# Reading the interface of a minibinder with an RNase NYN domain protein

Target, an RNase NYN domain-containing protein from Rhodobacterales (possibly one domain of it): MDAKTAIFDGSNIYHFGRNNGLDAQPLGLIAHQLRVEGYRIVCFFDANIFYTLNEHGAFPRDQQHLVMMLEDIFGLRTDEIYVVPSGVQADKYVLDSLKHLPISFAVTNDQFRDYAKKYPTVMKGNQWRKGVVISKNEIKLLHYRLQNPIRLN

Starting minibinder, 70 residues: NSDNYLEPELFVKIMVAADEYAKLKGTSIEVLVEIIVEILSKEFDLSPRKKELARAAIRIVLRRARRRLQ

Computed backbone of the complex, before any changes:
């Protein structure tokens, strides 16, 4: 039975959460709901995620960068988190995942327009990417209806 | 072309191979790791350093894939 996969552009969704006063909550809540719906969760972070979280006061500046801290901050499992190497773009890991995983979509607000010529088949139509929005106190995915609504208090 | 990380295409093909080979319940993880490394070596130029990175990643992803089949 082929796995179905939700591929998160983790740094992008974190910044969405910050911009909406929700910090890491949207990423974790969406990942939890999709996991309940039977998706494998694969979340890529840029290597600077630890610096970004420290700069935003998420943990002490002098603390070691540990994947286990990302578990607690984002509500993700260790086996769902992939921090890409320094100097490497997470975008290519997201897009290559879509290219090679037959039942998959990306969760991100980045349209990856700079990659359109390199990934024309992957980035065809509107089903490869599920953008994240907040509407009427609810976190929603564009082009995907979550089985259980994510309501904000 | 760095020996310090797995390129995106290589990493994703590890995930694909792990999904396929995890279905072989009677074969140990370590045997499957070596099978997958050999298959990938035919497509990618894997230095000894890169093979070690691949083995580590394959082992993790194989275990994840097997848990999902339960």
């Amino acid at each position: 039975m082929d796995a179905k996969t939700a591929i998160f552009d983790g740094s992008n969704i974190y910044h969405f959460g910050r911009n909406n006063g929700l910090d890491a909550q949207p990423l974790g809540l969406i990942a939890h709901q999709l996991r309940v719906e039977g998706y494998r969760i694969v979340c890529f972070f840029d290597a600077n995620i630890f610096y970004t979280l420290n700069e935003h006061g998420a943990f002490p500046r002098d603390q070691q960068h540990l994947v286990m801290m990302l578990e607690d901050i984002f509500g993700l499992r260790t086996d769902e988190i992939y921090v890409v190497p320094s100097g490497v773009q997470a975008d290519k890991y997201v897009l290559d995942s879509l290219k090679h995983l037959p039942i998959s979509f990306a969760v991100t607000n980045d349209q990856f327009r700079d990659y359109a010529k390199k990934y024309p088949t992957v980035m065809k139509g509107n089903q490869w990417r599920k953008g994240v929005v907040i509407s009427k106190n609810e976190i929603k995915l564009l082009h995907y209806r979550l089985q259980n609504p994510i309501r904000l208090n | 072309n760095s020996d310090n990380y797995l390129e995106p295409e290589l990493f994703v093909k590890i995930m694909v191979a792990a999904d396929e080979y995890a279905k072989l319940k009677g074969t140990s993880i370590e045997v499957l790791v070596e099978i997958i490394v050999e298959i990938l070596s035919k497509e990618f130029d894997l230095s000894p350093r890169k093979k070690e990175l691949a083995r580590a990643a394959i082992r993790i992803v194989l275990r994840r894939a097997r848990r999902r089949l339960q």

The target's site combines strand residues, including R40, V42, I81 and Y82, with helical ones, including T78, D79, Y93, D96, K99, H100 and L101. Loop residues P85 and V88 also contribute. The binder meets this surface with its N-terminal loop, helix 1 and helix 3.

All structures and binding changes here come from computation, and none is measured in a lab. Each variant is made from, and compared with, the best design so far, called the template.

## Helices 1 and 3 and the loops

Would R64K change predicted binding? No, essentially not. The binder's R64 hydrogen-bonds to the backbone of target T78 and rests against D79. Lysine keeps the D79 contact and the positive charge but loses the hydrogen bond, which therefore seems dispensable. The starting design remains the template.

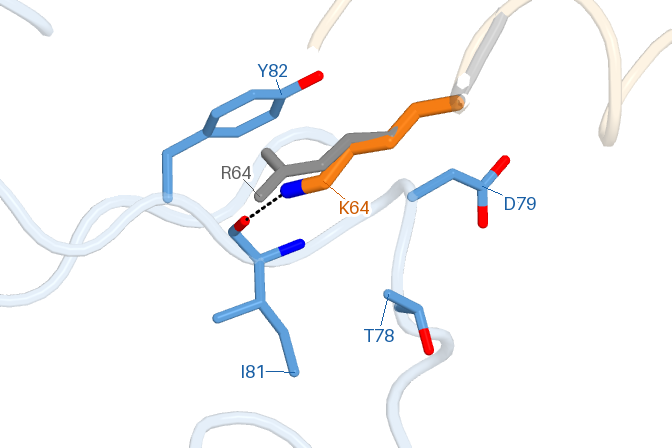
R64K, with the old side chain in gray, the new one in orange, and target T78, D79, I81 and Y82 in blue. Dashes in these pictures mark polar contacts in a single prediction; the discussion ignores those that don't recur across predictions.

Is modelled binding tighter, looser or the same with F11Y/R64D/R67W? Looser. In the template, F11 sits against the target's aromatic F44, Y82 and Y93, while R64 meets target D79 and R67 only grazes it. An added hydroxyl may suit the aromatic patch poorly, and aspartate may repel D79. The variant cannot be placed reliably, however, and no single replacement can be blamed.

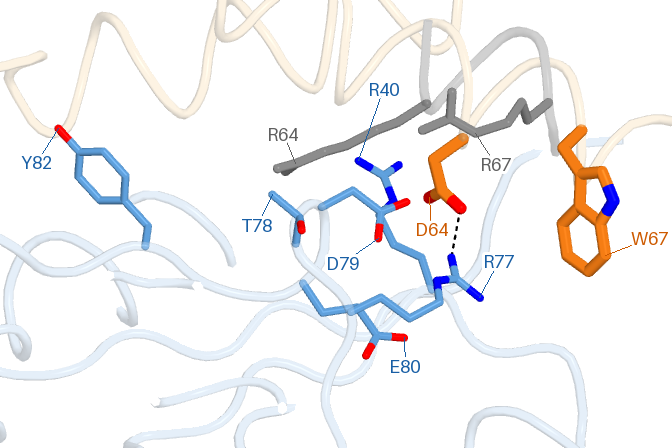
R64D and R67W with target residues including R40, T78, D79 and E80.

Should the binder bind better or worse after E9K/M15P/K23A? Far worse, by prediction. The template's E9 makes a backbone hydrogen bond to target D96, whereas M15 and K23 make only glancing contacts. The variant has no dependable pose. Proline may distort helix 1, though the charge reversal at position 9 could also matter.

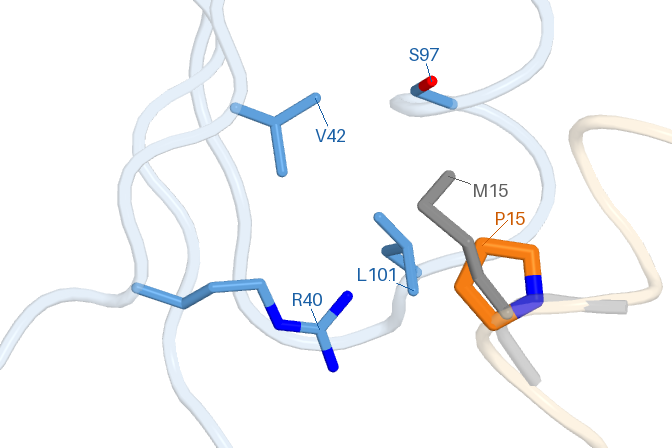
M15P overlaid on the template's pose, with target R40, V42, S97 and L101.

In your opinion, does D45E push predicted affinity up or down? Neither direction, it seems. This binder loop residue keeps its charge and has no lasting contact with the target in either form.

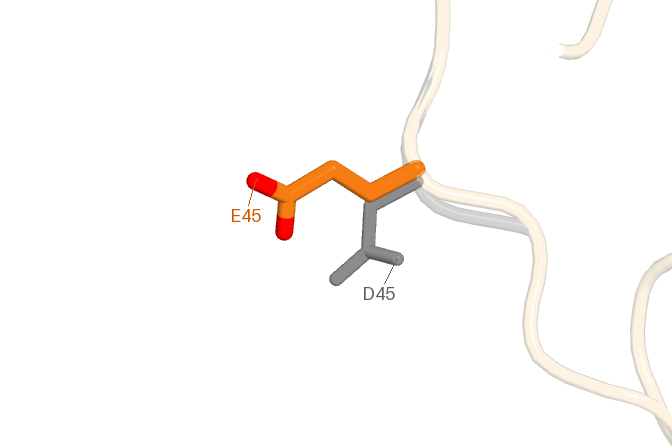
D45E, with no target residue near enough to draw.

Is L6M/P8F/V12A bad news for binding? Yes, predicted binding suffers badly. In the template, L6 makes a backbone hydrogen bond to target Y93, P8 fits against target K92, Y93 and D96, and V12 against target D96, S97 and H100. The new contacts are uncertain, but phenylalanine may crowd this close fit while alanine leaves a gap.

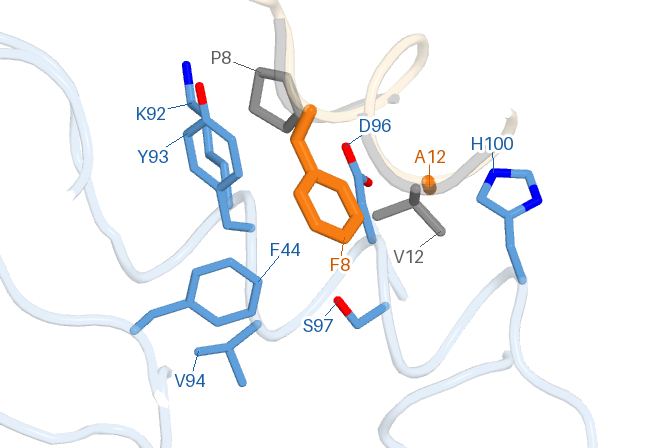
P8F and V12A overlaid on the template's pose, near target K92, Y93, D96, S97 and H100.

Would E7L/V12H/R64S leave the binder holding the target any differently? Yes, it is expected to bind far more weakly. Binder E7 only brushes target Y93, but V12 and R64 are established contacts. With no trustworthy pose, we can only infer that histidine may be too bulky at position 12, or serine too short to reach target T78 and D79.

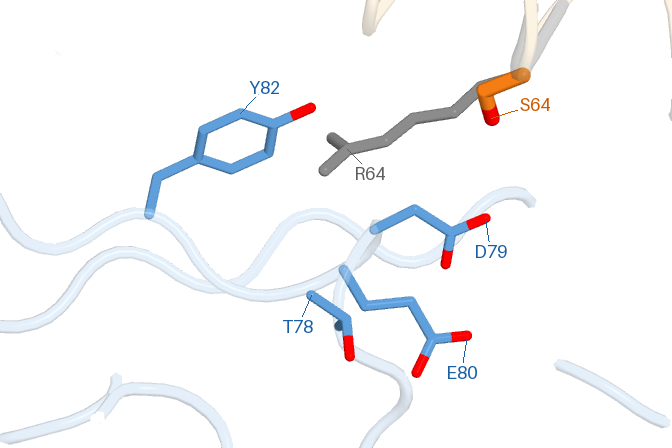
R64S overlaid on the template's pose, with target T78, D79, E80 and Y82.

## Helix 3 and its surroundings

What is your verdict on I60D: tighter, looser or the same? Much tighter, in the prediction. Neither residue at binder position 60 touches the target steadily, but R64, about a turn along helix 3, gains a hydrogen bond to the backbone of target I81. Aspartate might help orient that arginine, although the contacts do not fully explain so large a gain. This variant becomes the template.

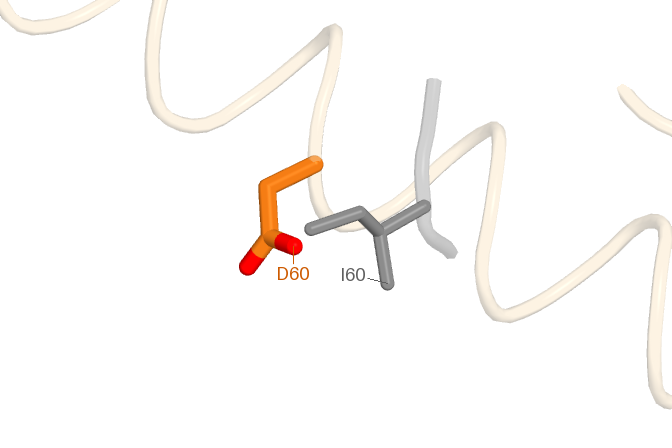
I60D, with no target residue within drawing distance.

Would the binder do better or worse after E7F/E9Y/R68W? Far worse, as modelled. In the new template, E9 hydrogen-bonds to target H100 as well as D96, and R68 forms a salt bridge with target D79 despite lying near the target's positive R40. The variant's placement is unresolved. Trading charged side chains for large rings plausibly costs some of these polar contacts.

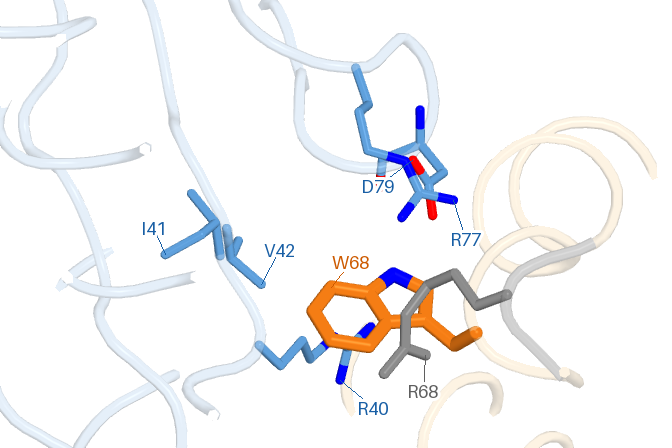
R68W overlaid on the template's pose, near target R40, V42 and D79.

Does E9Y/R64M/R68Q move computed affinity up or down? Down, sharply. All three original residues make polar contacts, with R64 reaching the backbone of target T78 and I81. Methionine's side chain cannot donate those hydrogen bonds, and glutamine cannot form a salt bridge with target D79. No reliable pose emerges, and E9Y, present again, is never tested alone.

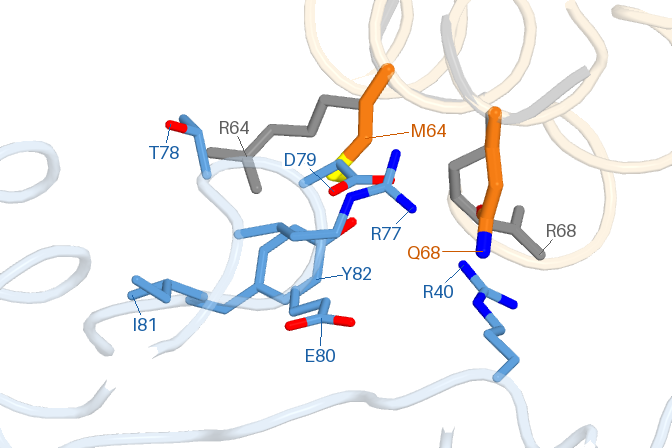
R64M and R68Q overlaid on the template's pose, near target R40, T78, D79 and I81.

Does Y5H/L40F/R64K spell trouble? No, predicted binding rises. Binder H5 lies against target P85 and V88 as tyrosine does, and position 40 on helix 2 has no steady target contact before or after. K64 keeps the contacts with target D79, I81 and Y82 but gives up T78.

Elsewhere, binder M15 settles against target V42 and binder V16 against target L101, while L6 loses its hydrogen bond to target Y93. The added nonpolar packing may explain the gain, but no one replacement can take the credit. All three join I60D in the template.

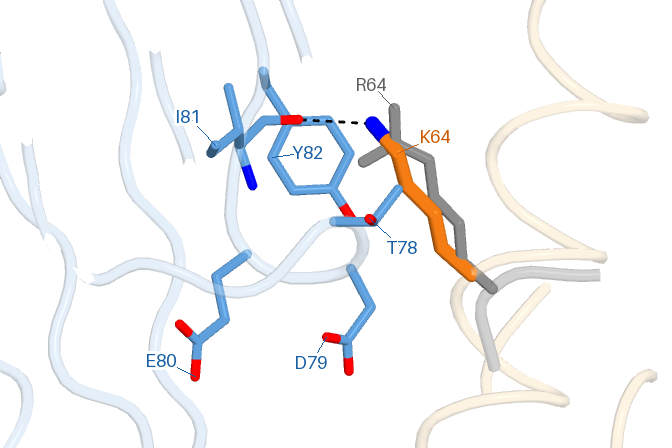
R64K with target T78, D79, E80, I81 and Y82.

## The loops and helix 1

Would N4D/L10F/L46K alter predicted binding? No, hardly at all. None of these positions holds a steady target contact in either design. Binder E9 comes close to the like-charged target D96, and V16 loses touch with target L101, apparently at little net cost. The template stays.

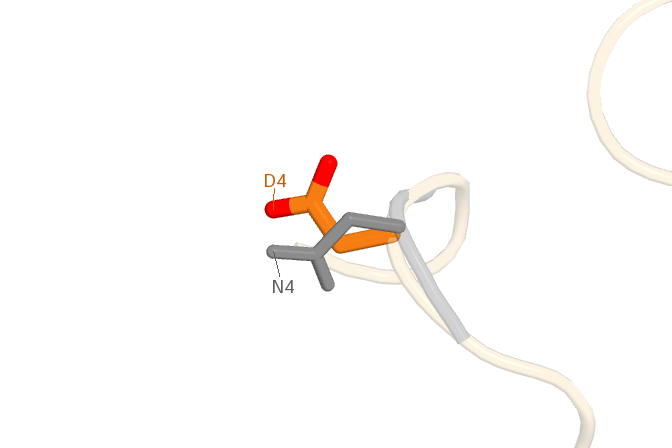
N4D, with no target residue close enough to show.

Tighter, looser or the same with D45E on this template? The same, by prediction. As before, neither acidic side chain engages the target.

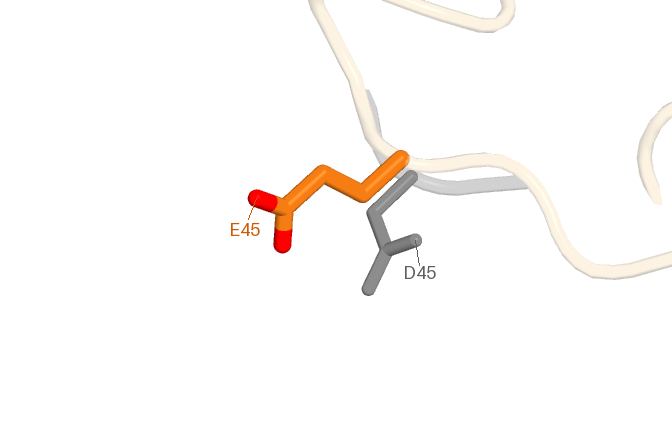
D45E, with no target residue in drawing range.

Should binding be better or worse after E9A/M15E/K64E? Far worse, the computation suggests. The template's E9 now forms a salt bridge with target K99 alongside its hydrogen bond to H100, and alanine's side chain can make neither. M15E puts a charge where methionine covers target R40, V42 and Y82, and K64E may repel target D79. Any of these could contribute, and the variant gives no firm pose to inspect.

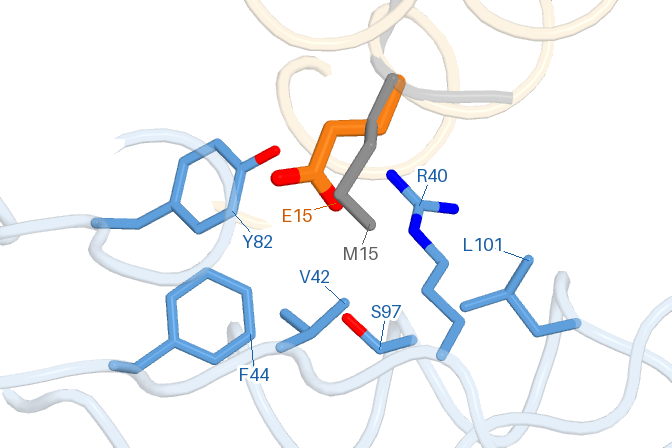
M15E overlaid on the template's pose, near target R40, V42, Y82 and L101.

Which way do you think K13E pushes affinity? Down, by a large predicted margin. Binder K13 leans on target H100, whereas glutamate scarcely reaches it. V16 also loses target L101, but that happens in N4D/L10F/L46K without a clear penalty. The H100 packing or the positive charge itself is therefore the likelier cause.

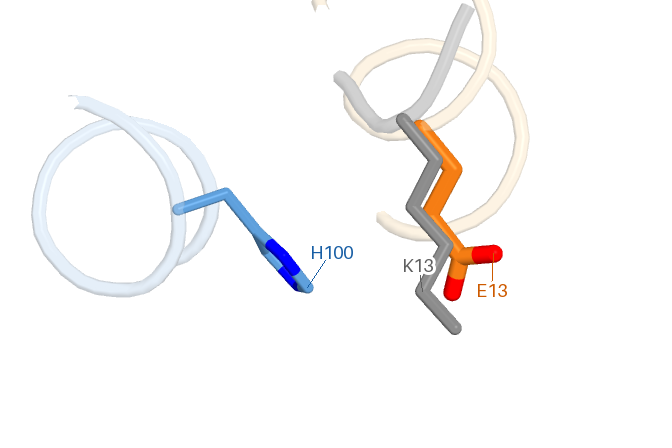
K13E with target H100.

Is L6V/E9R/D19E bad news? Yes, modelled binding falls steeply. Binder R9 keeps the backbone hydrogen bond to target D96 but loses glutamate's links to K99 and H100. Binder K13 and V16 also slip off target H100 and L101, respectively. These losses seem to outweigh what is kept or regained: E19 still pairs with target R40, V6 hydrogen-bonds to target Y93 through the backbone, and R68 pairs with target D79. Repulsion between R9 and target K99 is plausible, but is not isolated here.

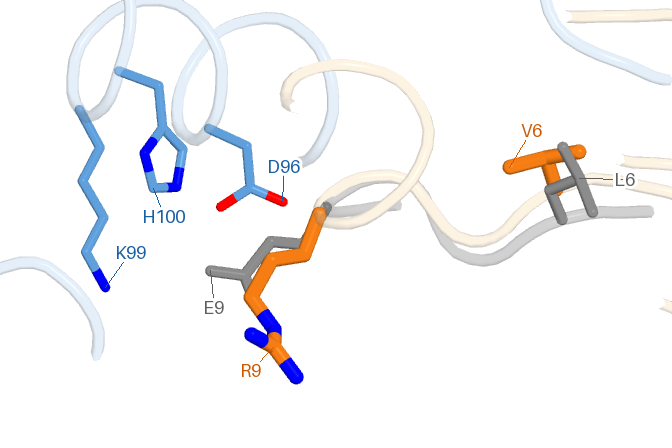
E9R and L6V with target D96, K99 and H100.

Would N4D alone make any difference to expected binding? No, essentially none. Neither asparagine nor aspartate at this binder loop position makes sustained contact with the target, and the template is unchanged.

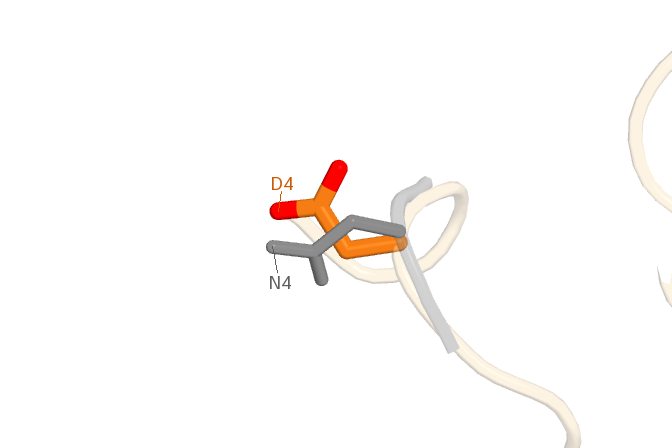
N4D, with no target residue near enough to appear.

## The whole interface

The best design carries Y5H/L40F/I60D/R64K. Its interface is modelled with confidence, and it is predicted to bind far better than the starting design.

Final sequence: NSDNHLEPELFVKIMVAADEYAKLKGTSIEVLVEIIVEIFSKEFDLSPRKKELARAAIRDVLRKARRRLQ

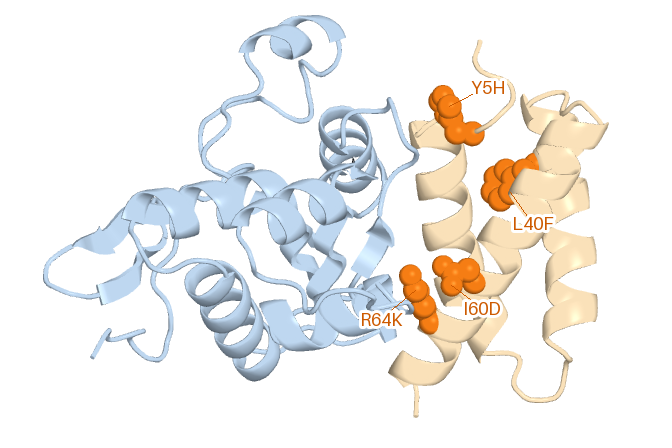
The final complex, with the target in pale blue, the binder in pale orange, and side chains that differ from the start as orange spheres.

The predictions favor an intact helix 1 with a closely fitting nonpolar face. Binder P8 and the aromatic F11 meet target Y93, the compact V12 meets target D96, S97 and H100, and M15 and V16 cover target V42 and L101. Charged residues border this face: E9 pairs with target K99, K13 rests on target H100, and D19 pairs with target R40. Of these, only K13 is tested by a single replacement.

On helix 3, the predictions favor aspartate over isoleucine at position 60, apparently for an indirect reason, and a long positive side chain at 64, reaching target D79, I81 and Y82. At binder position 5, either a histidine or a tyrosine ring covers target P85 and V88.

The clearest thing to avoid is glutamate at position 13. Combined replacements also argue, less directly, against proline or glutamate at 15, resizing 8 or 12, and removing the charges at 9 and 64. Small changes at loop positions 4 and 45 offer no predicted gain.